**Sequential Mutation of a Two-Helix Minibinder against a TonB C-Terminal Domain-Containing Protein**

The target was the TonB C-terminal domain-containing protein of *Paremcibacter congregatus*.

Target sequence: MMNIKHMIKIAVATALISLPFVSVNSASANEVADWQGKVGQKIAKKQIYPRSAMRKEIEGSAKIKVSIARTGEIKNFEMIEKTGHDVLDQEVPKLMDRLNPLPTPPASLTDDQLSFVMPISWRLQ

Starting minibinder sequence: DDDDEESRSRFRRQIAEFLREQIREAERLARELARAAGDGAAASRIARKLSITLWNISFNILLLANV

Folding the sequences together gives this model.
Amino acid sequence: MMNIKHMIKIAVATALISLPFVSVNSASANEVADWQGKVGQKIAKKQIYPRSAMRKEIEGSAKIKVSIARTGEIKNFEMIEKTGHDVLDQEVPKLMDRLNPLPTPPASLTDDQLSFVMPISWRLQ
Amino acid sequence: DDDDEESRSRFRRQIAEFLREQIREAERLARELARAAGDGAAASRIARKLSITLWNISFNILLLANV
Repeated sequence: MMNIKHMIKIAVATALISLPFVSVNSASANEVADWQGKVGQKIAKKQIYPRSAMRKEIEGSAKIKVSIARTGEIKNFEMIEKTGHDVLDQEVPKLMDRLNPLPTPPASLTDDQLSFVMPISWRLQ
Repeated sequence: DDDDEESRSRFRRQIAEFLREQIREAERLARELARAAGDGAAASRIARKLSITLWNISFNILLLANV
């Protein structure tokens, strides 16, 4: 069984090996990493645990495919995995509204890279 | 401040779990791609799924590193 640090090193190495098919330079990689970091910080800041779900001890997780415009505007989203609880599933569109627009992505992203999956979980403790 | 740290910790854990799932999926797709040698259409479909999975892994690694 590989631990999470080993898995991360393999995933990073695999991603770096894939980059030779796209022009690779430090400035482009830095701006993508910076943008991804800003997106992550906004998600963490804007996520809300609905109080009714907290009161009823309802937990769940969702996987949301998000597609954005080059401006950062959220064009659409799809719950590719729902939480199984209406109160949490109904929070997802509200979260998307609070996230919109995301920070403007760098111009170096391909069209396919303007779509990505974000995991969202509501866990007590 | 304690609530903020709890929120960041929960988010880090959910990203880590998603990454574990996606790494397993990438490994599965890589094996399928190897088996599809000689079937160009199947190989192309699998390679595209793998590329998307690797992008999601990269995206979430950077989310995790910055939260």

All structures were modelled, and every effect on binding was predicted from those models; nothing was measured.

1. The first candidate carried N60→L, in the second helix of the binder. In the template, the side chain of N60 hydrogen-bonded to the backbone of target V117. Introduced into the template, N60→L produced a predicted loss in binding to the target. The model did not place L60 with confidence, so its new contacts cannot be described. Leucine has no polar side-chain group with which to replace the hydrogen bond, which probably contributed to the loss.

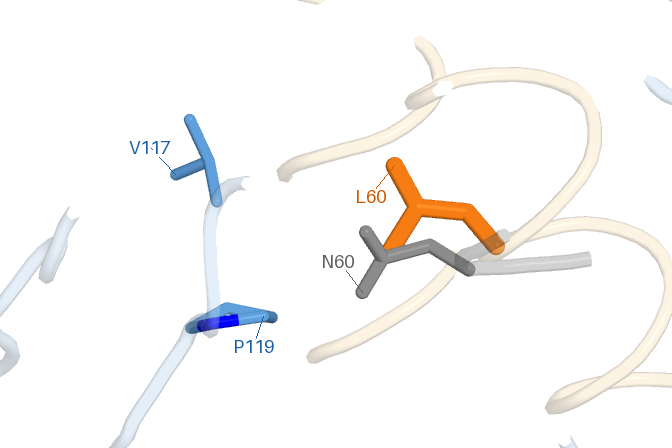
N60→L, with the old side chain in gray, the new one in orange and target residues V117 and P119 in blue. Dashes in these pictures mark polar contacts in a single prediction; the text counts only contacts that most of the models share.

2. The second candidate combined W55→L/N56→L, also in the second helix. W55 packed against target Q113 and hydrogen-bonded to the backbone of Q113 and S115, while N56 packed against V117 and hydrogen-bonded to its backbone. Modeling suggested that, upon W55→L/N56→L, the binder lost much of its affinity for the target. The new pose was again uncertain. Both leucines lack the polar groups of the residues they replaced, a plausible cause, but the pair does not show which mutation mattered more.

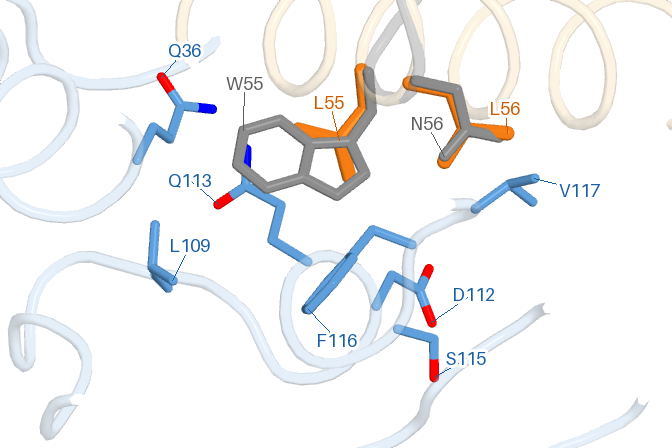
W55→L/N56→L laid onto the pose of the earlier design, with target residues Q36, L109, D112, Q113, S115, F116 and V117.

3. The third candidate paired Q14→N in the first helix with F59→Q in the second. Q14 packed on target I120 and S121 and hydrogen-bonded to S121, including its backbone. F59 packed on W35, Q36, V39 and F116. With Q14→N/F59→Q, the predicted affinity of the binder for the target fell steeply. No reliable placement was obtained for either new residue. Exchanging an aromatic ring for a polar amide among largely apolar neighbors may have been costly, although the contribution of Q14→N remains unseparated.

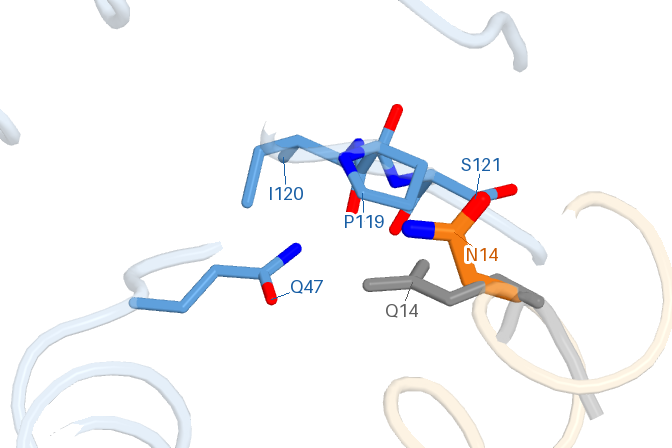
Q14→N, shown with target residues Q47, P119, I120 and S121.

4. The next candidate changed F59 alone, to isoleucine. The template residue was still the phenylalanine packed against target W35, Q36, V39 and F116. For the F59→I variant, the interface with the target was predicted to bind worse. The contacts of I59 could not be assigned confidently. Isoleucine is hydrophobic but lacks an aromatic ring, so greasiness alone was probably not enough at this position.

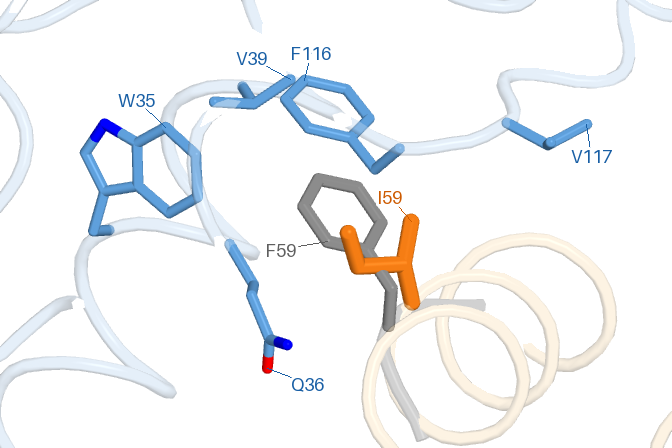
F59→I, shown with target residues W35, Q36, V39, F116 and V117.

5. The fifth candidate carried E21→D in the first helix, where E21 formed a salt bridge with target K63. Introduced into the template, E21→D produced a predicted loss in binding to the target. Aspartate keeps the negative charge on a shorter side chain, which may have reached K63 less well. This explanation is tentative, because the modelled pose of the variant was uncertain.

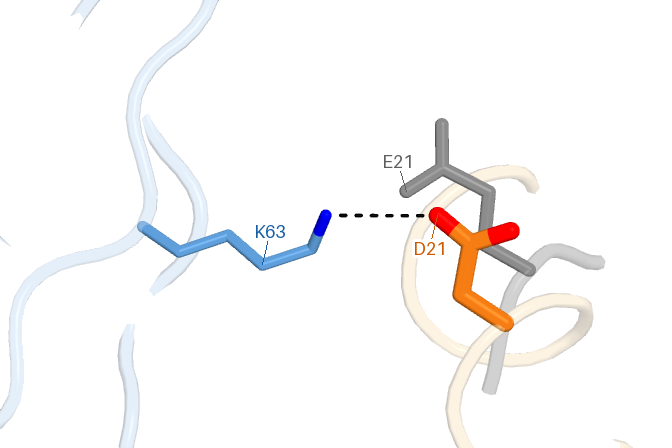
E21→D, shown with target residue K63.

6. The sixth candidate combined F11→Y/Q14→A, both in the first helix. F11 packed on target G40, I43 and A44; Q14 packed on I120 and S121 and hydrogen-bonded to S121. Modeling suggested that, upon F11→Y/Q14→A, the binder gained affinity for the target. Y11 now hydrogen-bonded to the backbone of P119 and packed on I120, while A14 made only slight contact with P119 and S121. Binder R10 also gained a hydrogen bond to the backbone of R123. The added hydroxyl of tyrosine may have helped, but the two mutations were not separated. Both were carried into the template.

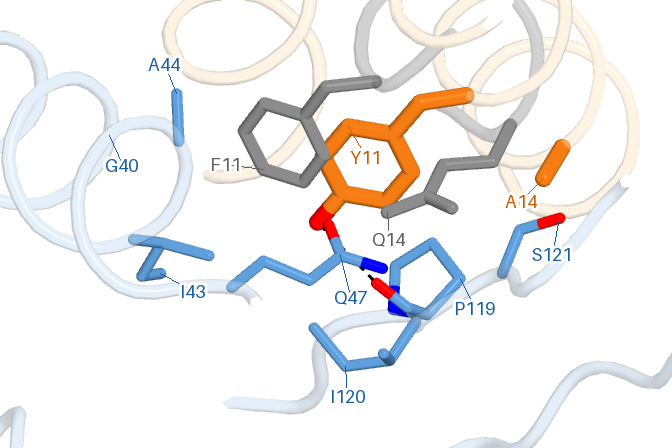
F11→Y/Q14→A, shown with target residues G40, I43, A44, Q47, P119, I120 and S121.

7. Next came I57→V in the second helix. I57 made only light contact with target A11 and T14. With I57→V, the predicted affinity of the binder for the target fell. V57 no longer held a steady contact with the target. Valine is slightly smaller than isoleucine, and the lost reach may account for part of the effect. The template was unchanged.

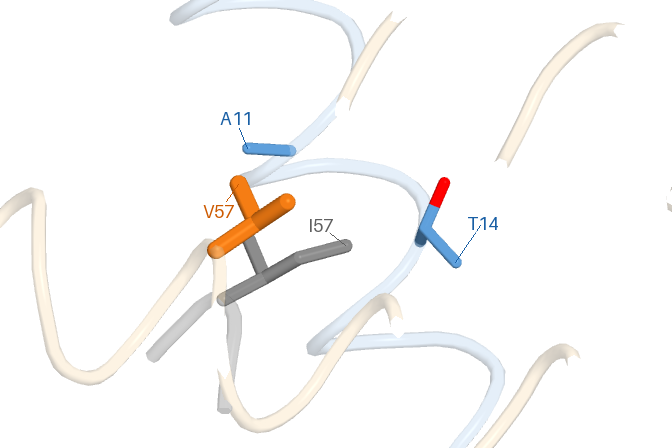
I57→V, shown with target residues A11 and T14.

8. The eighth candidate carried R12→I in the first helix. R12 had no steady contact with the target. For the R12→I variant, the interface with the target was predicted to bind worse. I12 made no steady contact either, but the pose shifted, and the packing of binder I23 on target I10 and of binder L54 on target T14 was lost. The direct contacts of position 12 therefore do not explain the result, and why the pose moved is unclear.

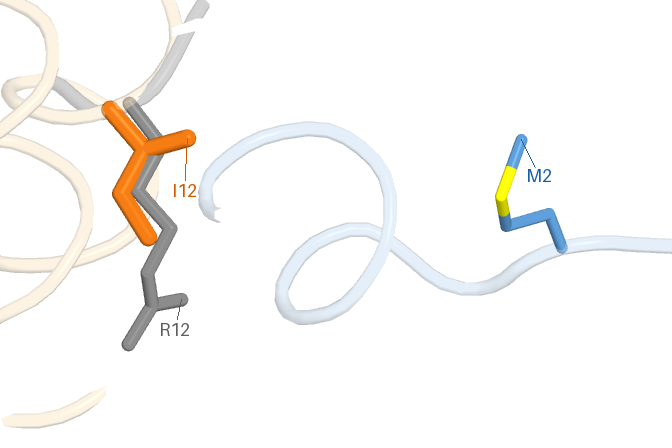
R12→I, shown with target residue M2.

9. The ninth candidate carried L62→V in the second helix, where L62 packed on target A33 and Q36. Introduced into the template, L62→V produced a predicted gain in binding to the target. V62 kept its packing on Q36 but not on A33, and binder I23 lost its contact with I10. The contact changes alone do not account for the gain; the smaller side chain may simply have fitted better. L62→V joined F11→Y/Q14→A in the template.

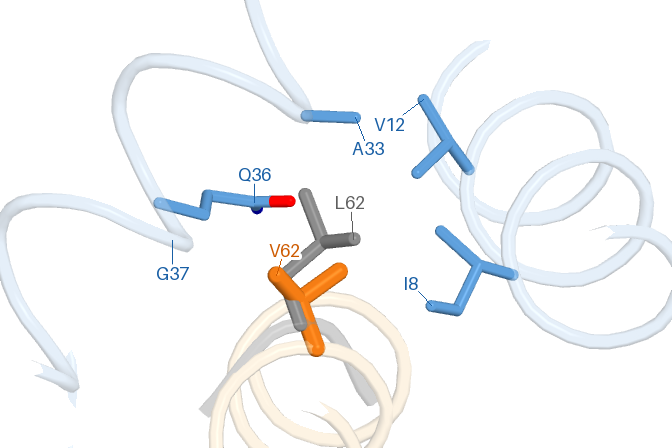
L62→V, shown with target residues I8, V12, A33, Q36 and G37.

10. Two first-helix mutations followed, Y11→F/F18→D. Y11 packed on target I43 and I120 and hydrogen-bonded to the backbone of P119; F18 packed on K63, V117 and P119. Modeling suggested that, upon Y11→F/F18→D, the binder lost much of its affinity for the target. F11 packed on S121, and D18 formed a salt bridge with K63. Several second-helix residues gained packing, but N60 lost its hydrogen bond to the backbone of V117. The new charge pair probably did not repay the lost apolar packing of F18, though Y11→F may also have contributed.

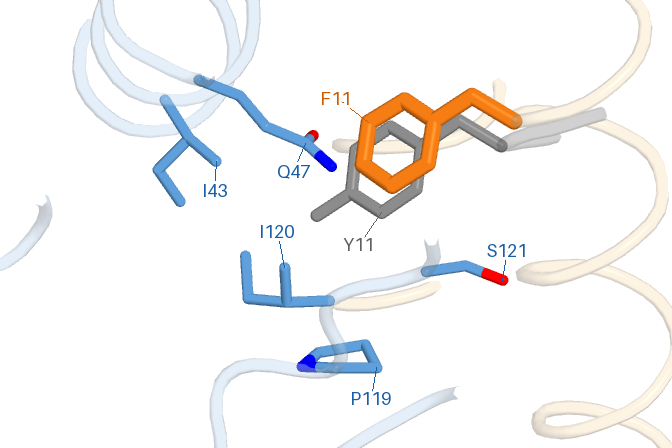
Y11→F, shown with target residues I43, Q47, P119, I120 and S121.

11. The same two positions were changed again, as Y11→F/F18→H, from the same template contacts. With Y11→F/F18→H, the predicted affinity of the binder for the target fell sharply. F11 was left with a slight contact to Q47. H18 still packed on K63 and P119 but not on V117, and the hydrogen bond from N60 to V117 was again absent. Histidine is aromatic but more polar than phenylalanine, which may have suited the V117 side of this site poorly. The two effects remain combined.

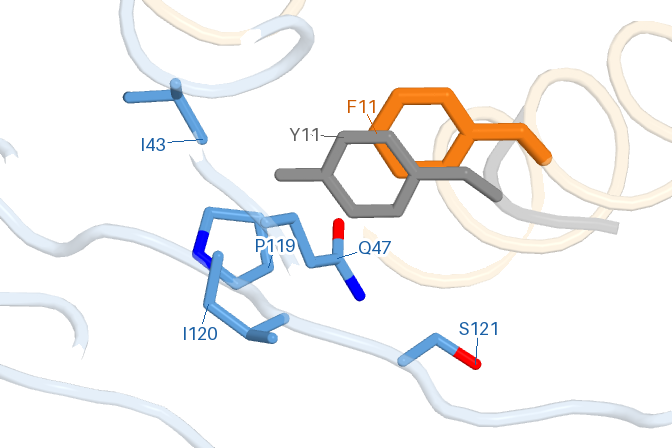
Y11→F, shown with target residues I43, Q47, P119, I120 and S121.

12. The twelfth candidate carried R48→Q in the second helix, where R48 formed a salt bridge with target D112. For the R48→Q variant, the interface with the target was predicted to bind worse. Q48 held no steady contact with the target. Glutamine is polar but uncharged, so the loss of charge pairing with D112 is the likely reason.

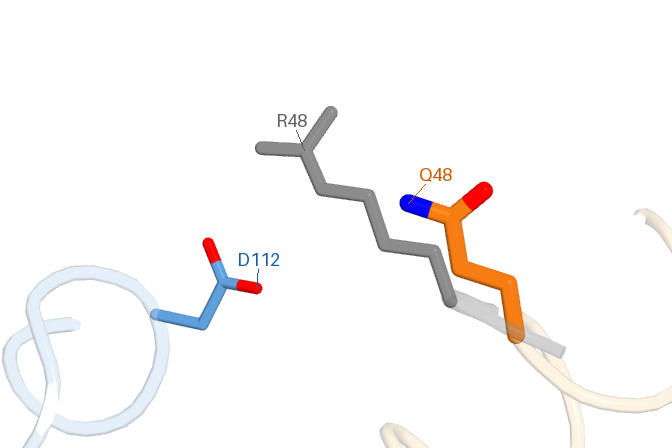
R48→Q, shown with target residue D112.

13. R48→S was then combined with F59→L, both in the second helix. R48 still paired with target D112, and F59 packed on W35, Q36, V39 and F116. Introduced into the template, R48→S/F59→L produced a large predicted loss in binding to the target. S48 made no steady contact, and L59 kept only Q36 and F116. New packing by N60 on P119 and by V62 on I8 did not compensate. Loss of both the positive charge and the aromatic ring is a reasonable explanation, without a division between them.

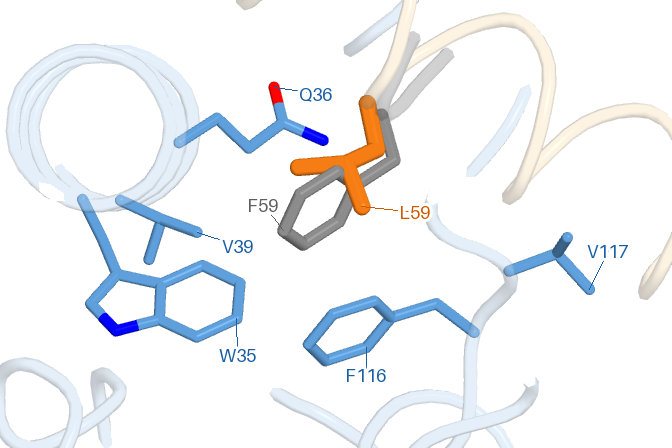
F59→L, shown with target residues W35, Q36, V39, F116 and V117.

14. The next candidate carried R13→I in the first helix. The side chain of R13 hydrogen-bonded to the backbone of target Q125. Modeling suggested that, upon R13→I, the binder retained its affinity for the target. I13 made no steady contact, so the hydrogen bond was lost without a predicted net cost. It probably contributed little in this template, which was kept unchanged.

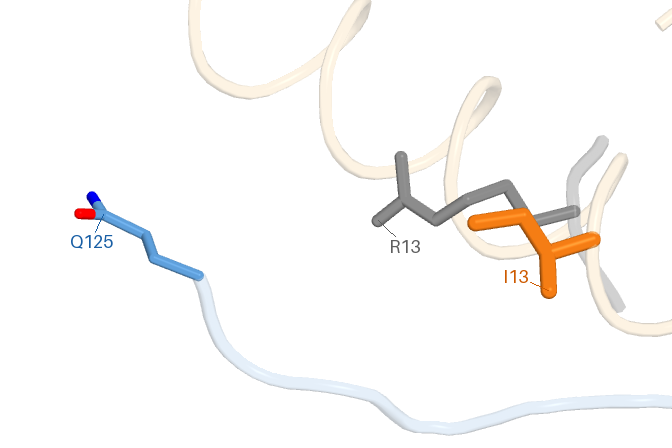
R13→I, shown with target residue Q125.

15. F18→S was examined alone, with F18 still packed on target K63, V117 and P119. With F18→S, the predicted affinity of the binder for the target fell sharply. S18 retained packing only on P119. V62 gained contact with A33, but N60 lost its hydrogen bond to V117, and binder E21 came close to the like-charged E81. Serine is small and polar, and the lost hydrophobic bulk probably explains much of the drop.

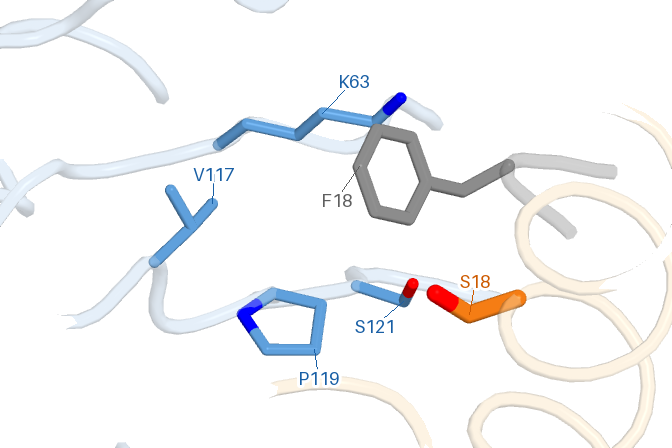
F18→S, shown with target residues K63, V117, P119 and S121.

16. The sixteenth candidate carried N66→T, near the end of the second helix. N66 packed on target G37 and hydrogen-bonded to Q41. For the N66→T variant, the interface with the target was predicted to bind no differently. T66 kept its packing on G37 but lost the bond to Q41, while binder E6 gained a hydrogen bond to Q125. That new bond may have offset the lost one.

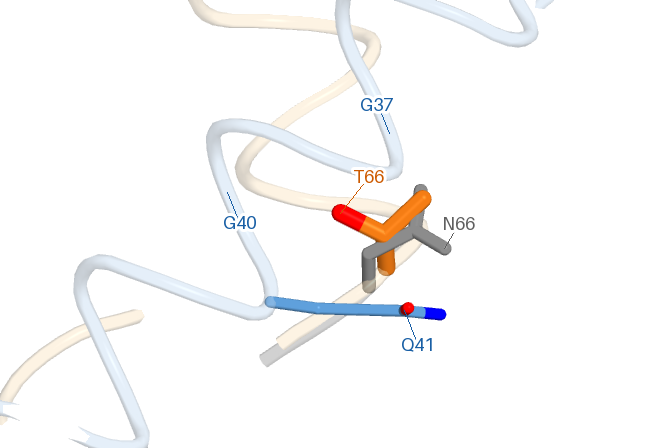
N66→T, shown with target residues G37, G40 and Q41.

17. The same residue was next changed by N66→L, from the same contacts with target G37 and Q41. Introduced into the template, N66→L produced a predicted loss in binding to the target. L66 also packed on G37 without bonding to Q41, and binder I61 lost its contact with I8. Since threonine had lost the same bond without penalty, the bulkier, wholly apolar side chain of leucine may be the less suitable feature.

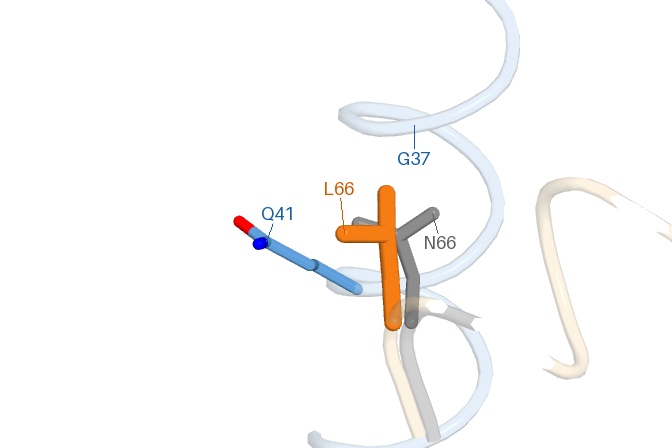
N66→L, shown with target residues G37 and Q41.

18. The eighteenth candidate carried L63→A in the second helix, where L63 packed on target G40. Modeling suggested that, upon L63→A, the binder gained a large amount of affinity for the target. A63 only grazed G40, but Y11 now packed on G40 and Q47, and S7 hydrogen-bonded to the backbone of A44. The R10 bond to R123 and the contacts of Y11 with I120 and I61 with I8 were lost. The smaller alanine may have made room for Y11 beside G40. L63→A was added to the template.

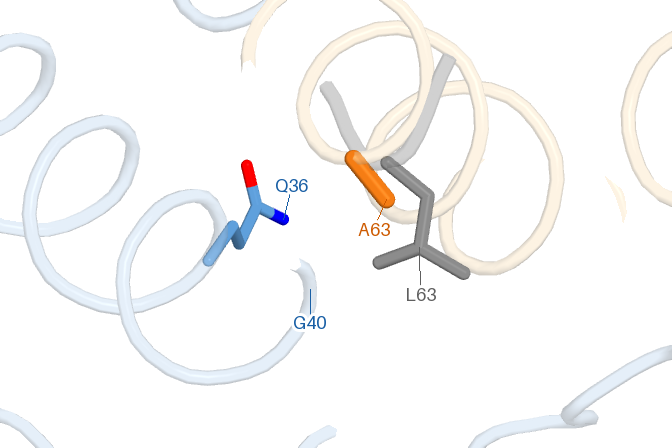
L63→A, shown with target residues Q36 and G40.

19. The last candidate returned to E21→D, now in the altered template, where E21 still formed its salt bridge with target K63. With E21→D, the predicted affinity of the binder for the target stayed where it was. D21 made only slight contact with K63. The same mutation had been unfavorable in the starting design, so its effect appears to depend on the surrounding interface. The template was retained.

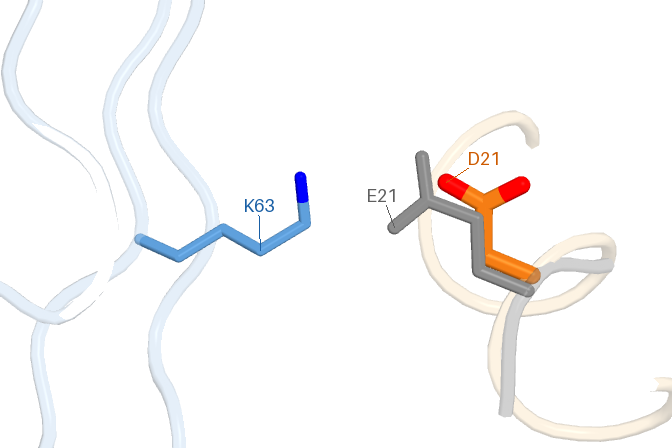
E21→D, shown with target residue K63.

The best design overall was therefore the template from the eighteenth candidate, carrying F11→Y/Q14→A/L62→V/L63→A. It was predicted to bind far better than the starting design.

Final minibinder sequence: DDDDEESRSRYRRAIAEFLREQIREAERLARELARAAGDGAAASRIARKLSITLWNISFNIVALANV

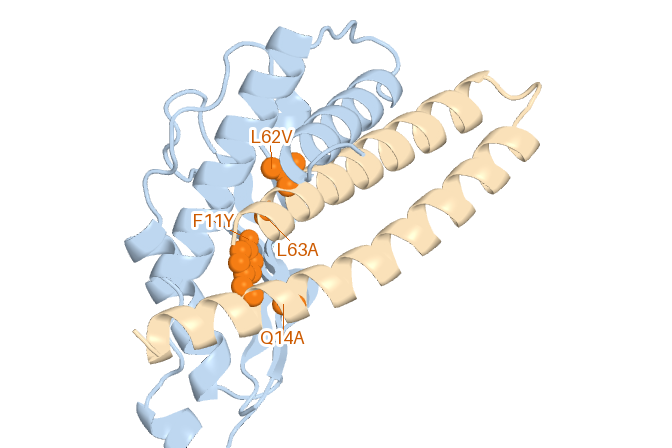
The whole final complex, with the target in pale blue, the binder in pale orange and the side chains that differ from the start as orange spheres.

For this target, the predictions favor a binder with aromatic side chains at positions 18 and 59. Phenylalanine at 18 covers target K63, V117 and P119, and serine there was strongly unfavorable on its own. Phenylalanine at 59 packs among W35, Q36, V39 and F116, and isoleucine was a poor substitute.

Beside these, the predictions favor side chains that can hydrogen-bond to the target backbone: asparagine at 60 facing V117, and probably W55 and N56 facing Q113, S115 and V117, although those two were only changed together. A positive charge at 48 suits D112. An acidic residue at 21 suits K63, with its preferred length depending on the template.

Small side chains are favored at 62 and 63, where valine and alanine replaced leucine. Tyrosine at 11 with alanine at 14 was favorable as a pair, without showing which was responsible. Position 66 accepted asparagine or threonine but not leucine, and the arginine at 13 appeared dispensable. The predictions advise against polar replacements at 18, loss of the aromatic ring at 59, loss of charge at 48 and leucine at 55 and 56 together or at 60. They also urge caution at 12 and 57, where changes were unfavorable despite little or no direct contact with the target.